Target, GTP-dependent dephospho-CoA kinase from a Candidatus Bathyarchaeota archaeon: MFRWRNPCKRGLVENLKVRRLPENLRGKLKKPFGLLLKGLEEALKLIEEERPPAIITVGDRTSRDFAQAGVKVKLFVLDGKVERRVFQPFELPSAKVLKVKNPAGTISMEALNKIKEALEAPEITVLMVEGEEDLLTLPAVAFAPEGALVFYGQPGEGLVAVKVNGEKRAKALSLMESMPEGELEDA

Starting binder, a 68-residue minibinder: QQSPEEVARRLERMARYHERNVRFMLRELGKAIRRGDFEIARAVVRLMARNMRETVAEFERVLEEARQ

Folding the sequences together gives this model.
């Protein structure tokens, strides 16, 4: 359970540093950040055509579909519900598992740093998120190598592919920088 | 350093994962063919081939690590 902590100082509770999604940015995030695809089949075609140096998936369904297809995903970003039985056939024999807290409507500094670590590491990583993972698409795009593909589900729209380039990276960084910093009490 | 038993278990998990992926992709290939979507079918076959090569390379890396 996470609680907002405005400038009131306590000193006795460990705090989680975050960037919060302000109301005025919600509209910008309703638009797909990349190419809207009809489904997994178009994603498979895109991967074969682009031959990306890395593939990142954000979201439970996206991650599961890609793992089932044997796509060599560098980084899976999943919420904590992936620990449920539904994802057991999804075992990855060589994957490193990391866990982070990422409260709803935020990008936590912990999650951001683990994404950077995972993208630099040689191993495949499964990042298990306690909270919500959807905003973590932004740091995934910001820190992925040039030419990487980041896949995520856009609510009400479908599967989106972001081809990482200078423009997309700069836009992801700009969006994150416009999210006010804050701290949450980890209760 | 991994023991021979740990290496064997790792390779067995990798093989089971690959087997599941192949079955899934064969179903996707069949669906694409029945729809007449041969552009997708071709992409699926090419991706399967690449996945196989990468899987073999990963097996070789595991074996090389075990020799050292």
């Amino acid at each position: 359970m996470f609680r907002w902590r405005n400038p009131c100082k306590r000193g006795l509770v460990e705090n989680l540093k975050v960037r919060r999604l302000p109301e005025n940015l919600r509209g910008k995030l309703k638009k797909p950040f990349g190419l809207l695809l009809k489904g997994l089949e178009e994603a498979l075609k895109l991967i074969e055509e682009e031959r990306p140096p890395a593939i990142i998936t954000v979201g439970d369904r996206t991650s599961r579909d890609f793992a089932q297809a044997g796509v060599k995903v560098k980084l899976f970003v999943l919420d904590g519900k992936v620990e449920r039985r539904v994802f057991q056939p999804f075992e990855l024999p060589s994957a490193k598992v990391l866990k982070v807290k990422n409260p709803a409507g935020t990008i936590s500094m912990e999650a951001l740093n683990k994404i950077k670590e995972a993208l630099e590491a040689p191993e495949i990583t499964v990042l298990m998120v306690e909270g919500e993972e959807d905003l973590l698409t932004l740091p995934a795009v910001a820190f992925a190598p040039e030419g990487a593909l980041v896949f995520y589900g856009q609510p009400g729209e479908g599967l989106v592919a972001v081809k990482v380039n200078g423009e997309k990276r700069a836009k992801a960084l700009s969006l994150m920088e416009s999210m006010p910093e804050g701290e949450l009490e980890d209760a | 350093q991994q023991s021979p038993e740990e290496v064997a278990r790792r390779l067995e998990r990798m093989a089971r994962y690959h087997e599941r992926n192949v079955r899934f992709m064969l179903r996707e290939l069949g669906k694409a063919i029945r729809r007449g979507d041969f552009e997708i079918a071709r992409a699926v076959v090419r991706l399967m081939a690449r996945n196989m090569r990468e899987t073999v390379a990963e097996f070789e890396r595991v074996l090389e690590e075990a020799r050292q």

Two binder helices form the starting interface. Helix 1 lies mainly against target A67 to G70, L40, L44, L92 and P93, while helix 2 faces target E41, K45, E48, R51 and K72. All structures and binding outcomes here come from computational prediction, not measurement.

Round 1 tests A43Q in helix 2, where the alanine rests against target K45. Once this change is made, the binder is predicted to grip the target more loosely than the starting design does. No reliable pose emerges, and glutamine may be too long for a spot so close to the target helix.

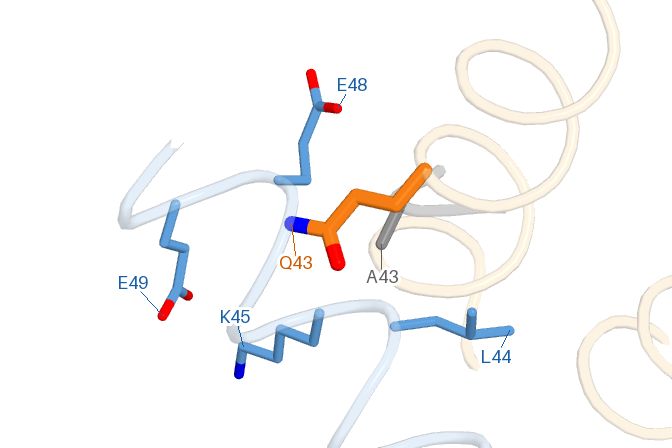
A43Q beside target L44, K45, E48 and E49, with the old side chain gray, the new one orange and target residues blue. The close-ups each come from a single predicted structure, whose polar contacts are dashed; the discussion ignores those that don't recur across predictions.

Round 2 tests E39R+E54D in helix 2. Binder E39 forms a salt bridge with target K45, and E54 touches target K72. With these changes, predicted binding holds steady, and neither is kept. R39 meets a like charge in target K45 but pairs with target E49, while the shorter D54 makes no lasting contact. Binder E28 also gains target L40, so gains and losses may cancel.

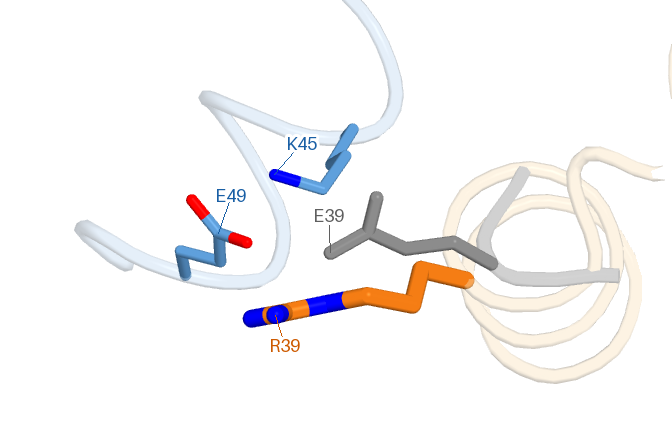
E39R beside target K45 and E49.

Round 3 tests R46E, replacing a helix 2 arginine that lies against target E48. Predicted binding after this change is worse than that of the starting design. The model cannot place the binder with confidence, plausibly because two negative charges would now face each other.

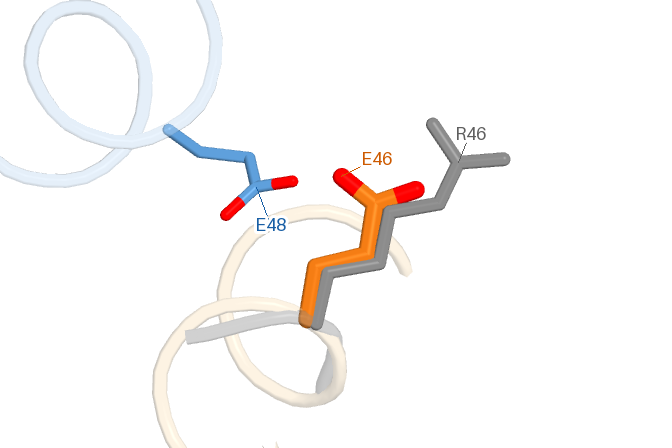
R46E, overlaid on the earlier design's pose, beside target E48.

Round 4 tests N21H in helix 1. The asparagine hydrogen-bonds to the backbone of target A67 and Q68 and touches A69 and G70. This variant is predicted to be a weaker binder than the starting design. Its pose is uncertain, and a rigid ring may fit against this backbone less readily than an amide.

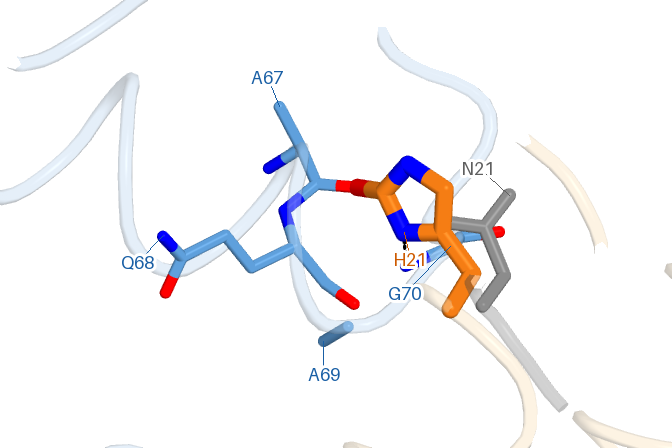
N21H beside target A67, Q68, A69 and G70.

Round 5 tests E39S+A43F. Both original residues touch target K45, the glutamate through a salt bridge. Once these changes are made, the binder is expected to hold the target more loosely than the starting design does. No dependable pose is found. Crowding at binder position 43 would agree with round 1, though losing the salt bridge could also contribute.

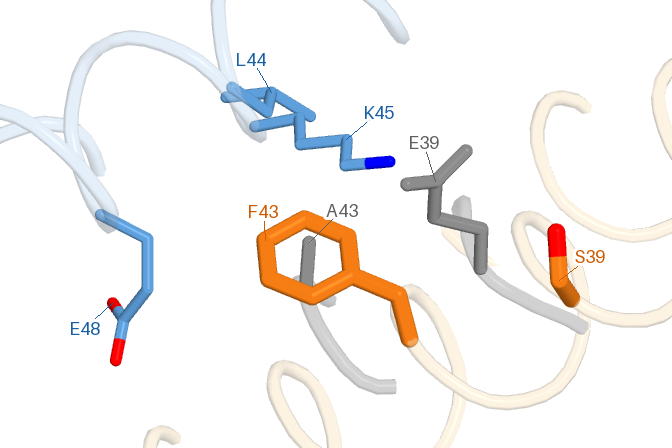
A43F and E39S near target L44, K45 and E48.

Round 6 tests L47F+R50D in helix 2. Binder L47 touches target L44, while R50 pairs with target E48 but sits near the like charge of target R51. With these changes, predicted binding improves, and this becomes the best design so far. F47 reaches target V71 as well as L44, and D50 only grazes target R51. Binder E58 gains a salt bridge to target K72, while binder N51 loses its hydrogen bond to target G70. Broader hydrophobic packing and relief of repulsion are both plausible causes, which this round cannot separate.

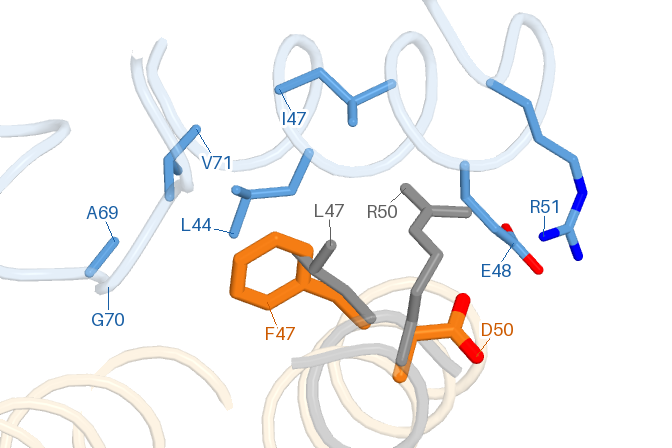
L47F and R50D among target L44, I47, E48, R51 and V71.

Round 7 tests N21Q, lengthening the amide that bonds to the backbone of target A67 and Q68. Predicted binding after this change is far better than that of the best design so far, and it is carried forward. Q21 rests on target A69 and the pose shifts. Binder Y17 leaves target L92 for V86, F87 and P89, while binder F47 and E54 lose their packing against target V71 and K72. The benefit probably comes from reseating helix 1, which a longer, flexible amide may allow where histidine does not.

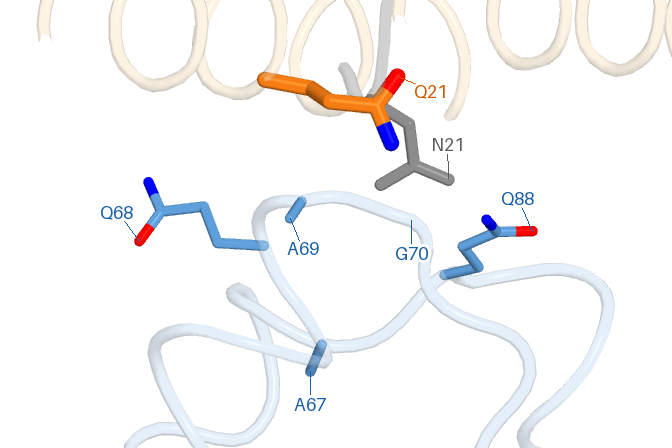
N21Q beside target A67 to G70 and Q88.

Round 8 tests F24M+E58V. In helix 1, F24 nestles among target L40, D65, Q68 and A69, and in helix 2, E58 touches target F90. This variant is predicted to be a much weaker binder than the best design so far. It has no trustworthy pose. Losing the aromatic ring may loosen the middle of the interface, but the shorter valine could share the blame.

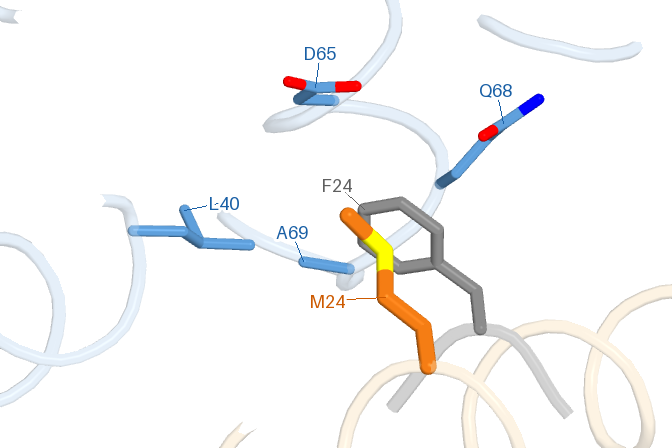
F24M among target L40, D65, Q68 and A69.

Round 9 tests R20I+I40R. In helix 1, R20 lies along target R85 and bonds to its backbone despite their like charges. In helix 2, I40 touches target E41, E42 and K45. Once these changes are made, the binder is predicted to grip far more loosely than the best design so far does. No pose is well supported. Isoleucine cannot make the side-chain hydrogen bond, and arginine may crowd the target helix, so either could be responsible.

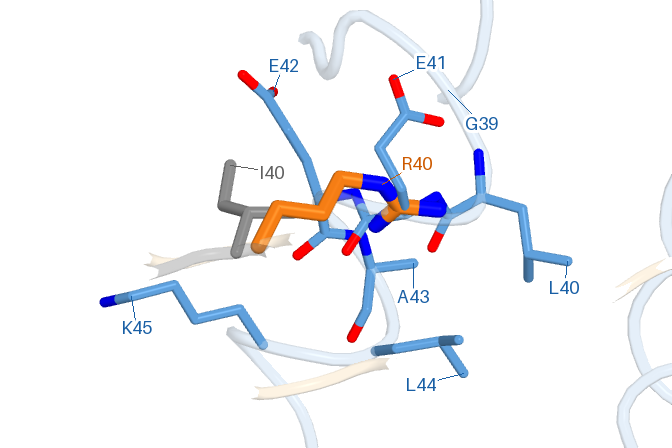
I40R, overlaid on the earlier design's pose, beside target G39 to K45.

Round 10 tests I40T at that same contact with target E41, E42 and K45. With this change, predicted binding improves, making it the best design so far. T40 touches only target E41. Binder Y17 gains packing on target R85 and a hydrogen bond to the V86 backbone, and binder R35 no longer has a like-charge encounter with target K38. A small polar residue may suit this charged surface and let the helices settle.

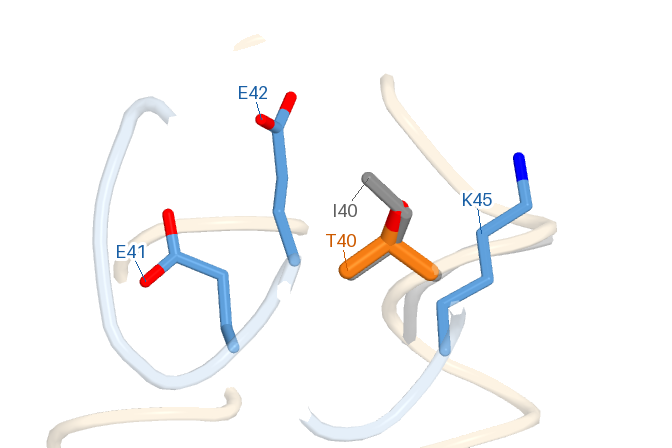
I40T beside target E41, E42 and K45.

Round 11 tests D50R, restoring arginine where the aspartate has no lasting target contact. Predicted binding after this change is worse than that of the best design so far. R50 regains its salt bridge with target E48, along with its closeness to target R51. Binder Y17 loses the contacts gained in round 10, and Q21 loses a hydrogen bond to the backbone of target Q68. Repulsion or bulk apparently outweighs the salt bridge, suggesting that R50D contributes in round 6.

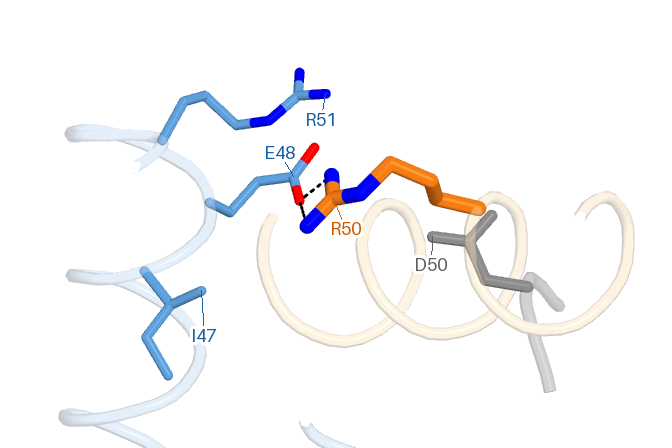
D50R beside target I47, E48 and R51.

Round 12 tests R13E+F24M in helix 1. R13 just brushes target P89, and F24 sits among target L40, D65, Q68 and A69. This variant is predicted to be a much weaker binder than the best design so far. E13 rests on target P89 and M24 keeps the ring's neighbors, but binder Y17 and Q21 lose their hydrogen bonds to target V86 and Q68. Methionine may support helix 1 less well than a flat ring. That fits round 8, although F24M is never tested alone.

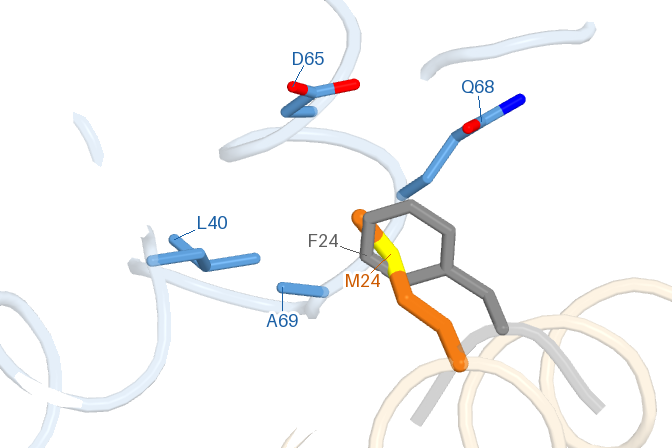
F24M among target L40, D65, Q68 and A69.

Round 13 tests E28L+V44I. In helix 1, E28 touches target L40 and bonds to the backbone of target E41, close to its negative charge. In helix 2, V44 also touches target E41. Once these changes are made, the predicted grip is far looser than that of the best design so far. The binder has no reliable placement, and either a lost hydrogen bond or added bulk could explain it.

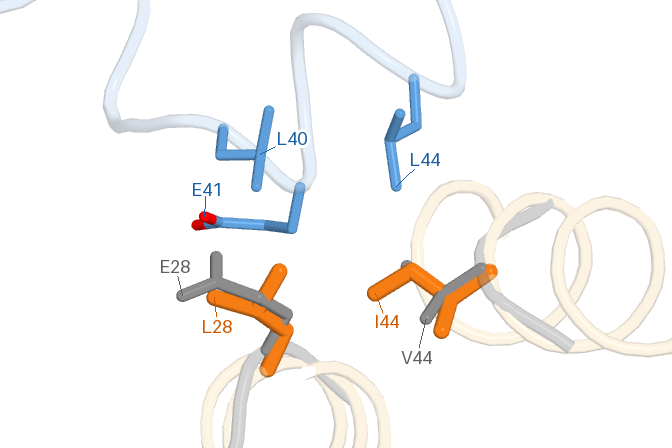
E28L and V44I, overlaid on the earlier design's pose, near target L40, E41 and L44.

Round 14 tests V44I alone, adding one carbon to the side chain that touches target E41. With this change, predicted binding weakens sharply, and the pose is again unresolved. V44I is therefore enough to account for round 13, perhaps because the site has no spare room.

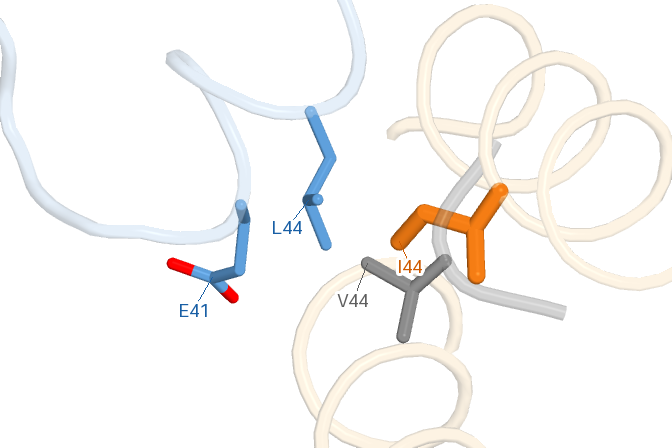
V44I beside target E41 and L44.

Round 15 tests M14I+E28L in helix 1. M14 rests on target P89, and E28 contacts target L40 and E41. Predicted binding after these changes is on par with that of the best design so far, and neither is kept. I14 hardly reaches target P89, while L28 keeps target L40 and gives up both the hydrogen bond and the repulsion at E41. Those effects may offset each other.

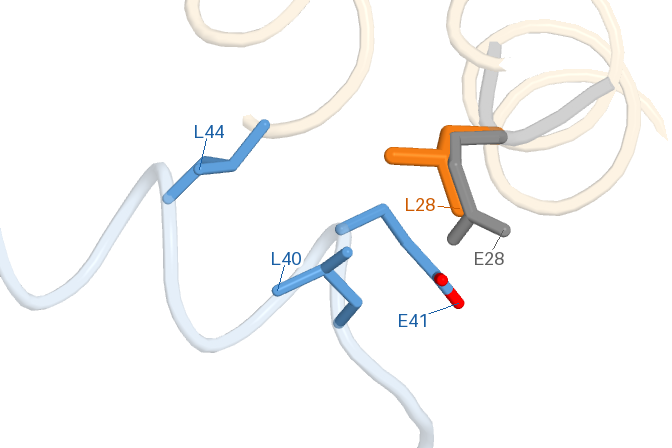
E28L beside target L40, E41 and L44.

The best design overall is that of round 10, N21Q+I40T+L47F+R50D. It has a confidently modelled interface and is predicted to bind far better than the starting design.

Final binder: QQSPEEVARRLERMARYHERQVRFMLRELGKAIRRGDFETARAVVRFMADNMRETVAEFERVLEEARQ

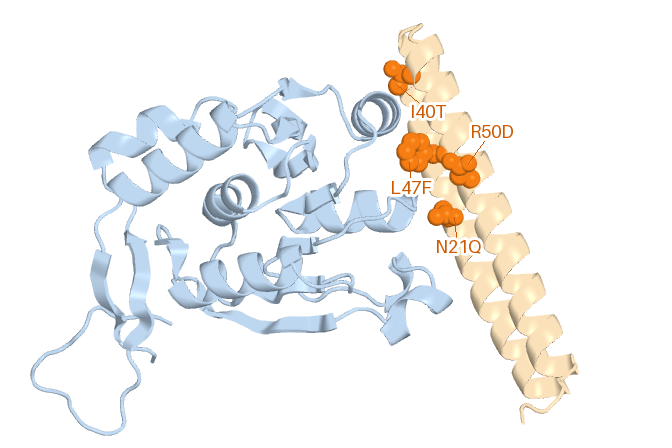
The final complex, with the target pale blue, the binder pale orange and side chains that differ from the start as orange spheres.

The predictions favor a helix 1 that combines aromatic packing with hydrogen bonds to the target backbone. Binder Y17 spreads over target R85 to P89 and bonds to A67 and V86, while binder R20 bonds to target R85. Position 21 does best with glutamine, which reaches target Q68, and position 24 appears to need its ring among target L40, D65, Q68 and A69. Binder M25 and F47 cover target L44, although the phenylalanine's own benefit is not isolated.

Along helix 2, the predictions favor compact side chains facing target E41 and K45: threonine at binder position 40, alanine at 43 and valine at 44. They also favor arginine at 46, opposite target E48, and aspartate over arginine at 50, near target R51. Binder positions 14, 28, 39 and 54 look more tolerant in the pairs tested. The changes to avoid are added bulk at 43 or 44, glutamate at 46, histidine at 21 and probably methionine at 24.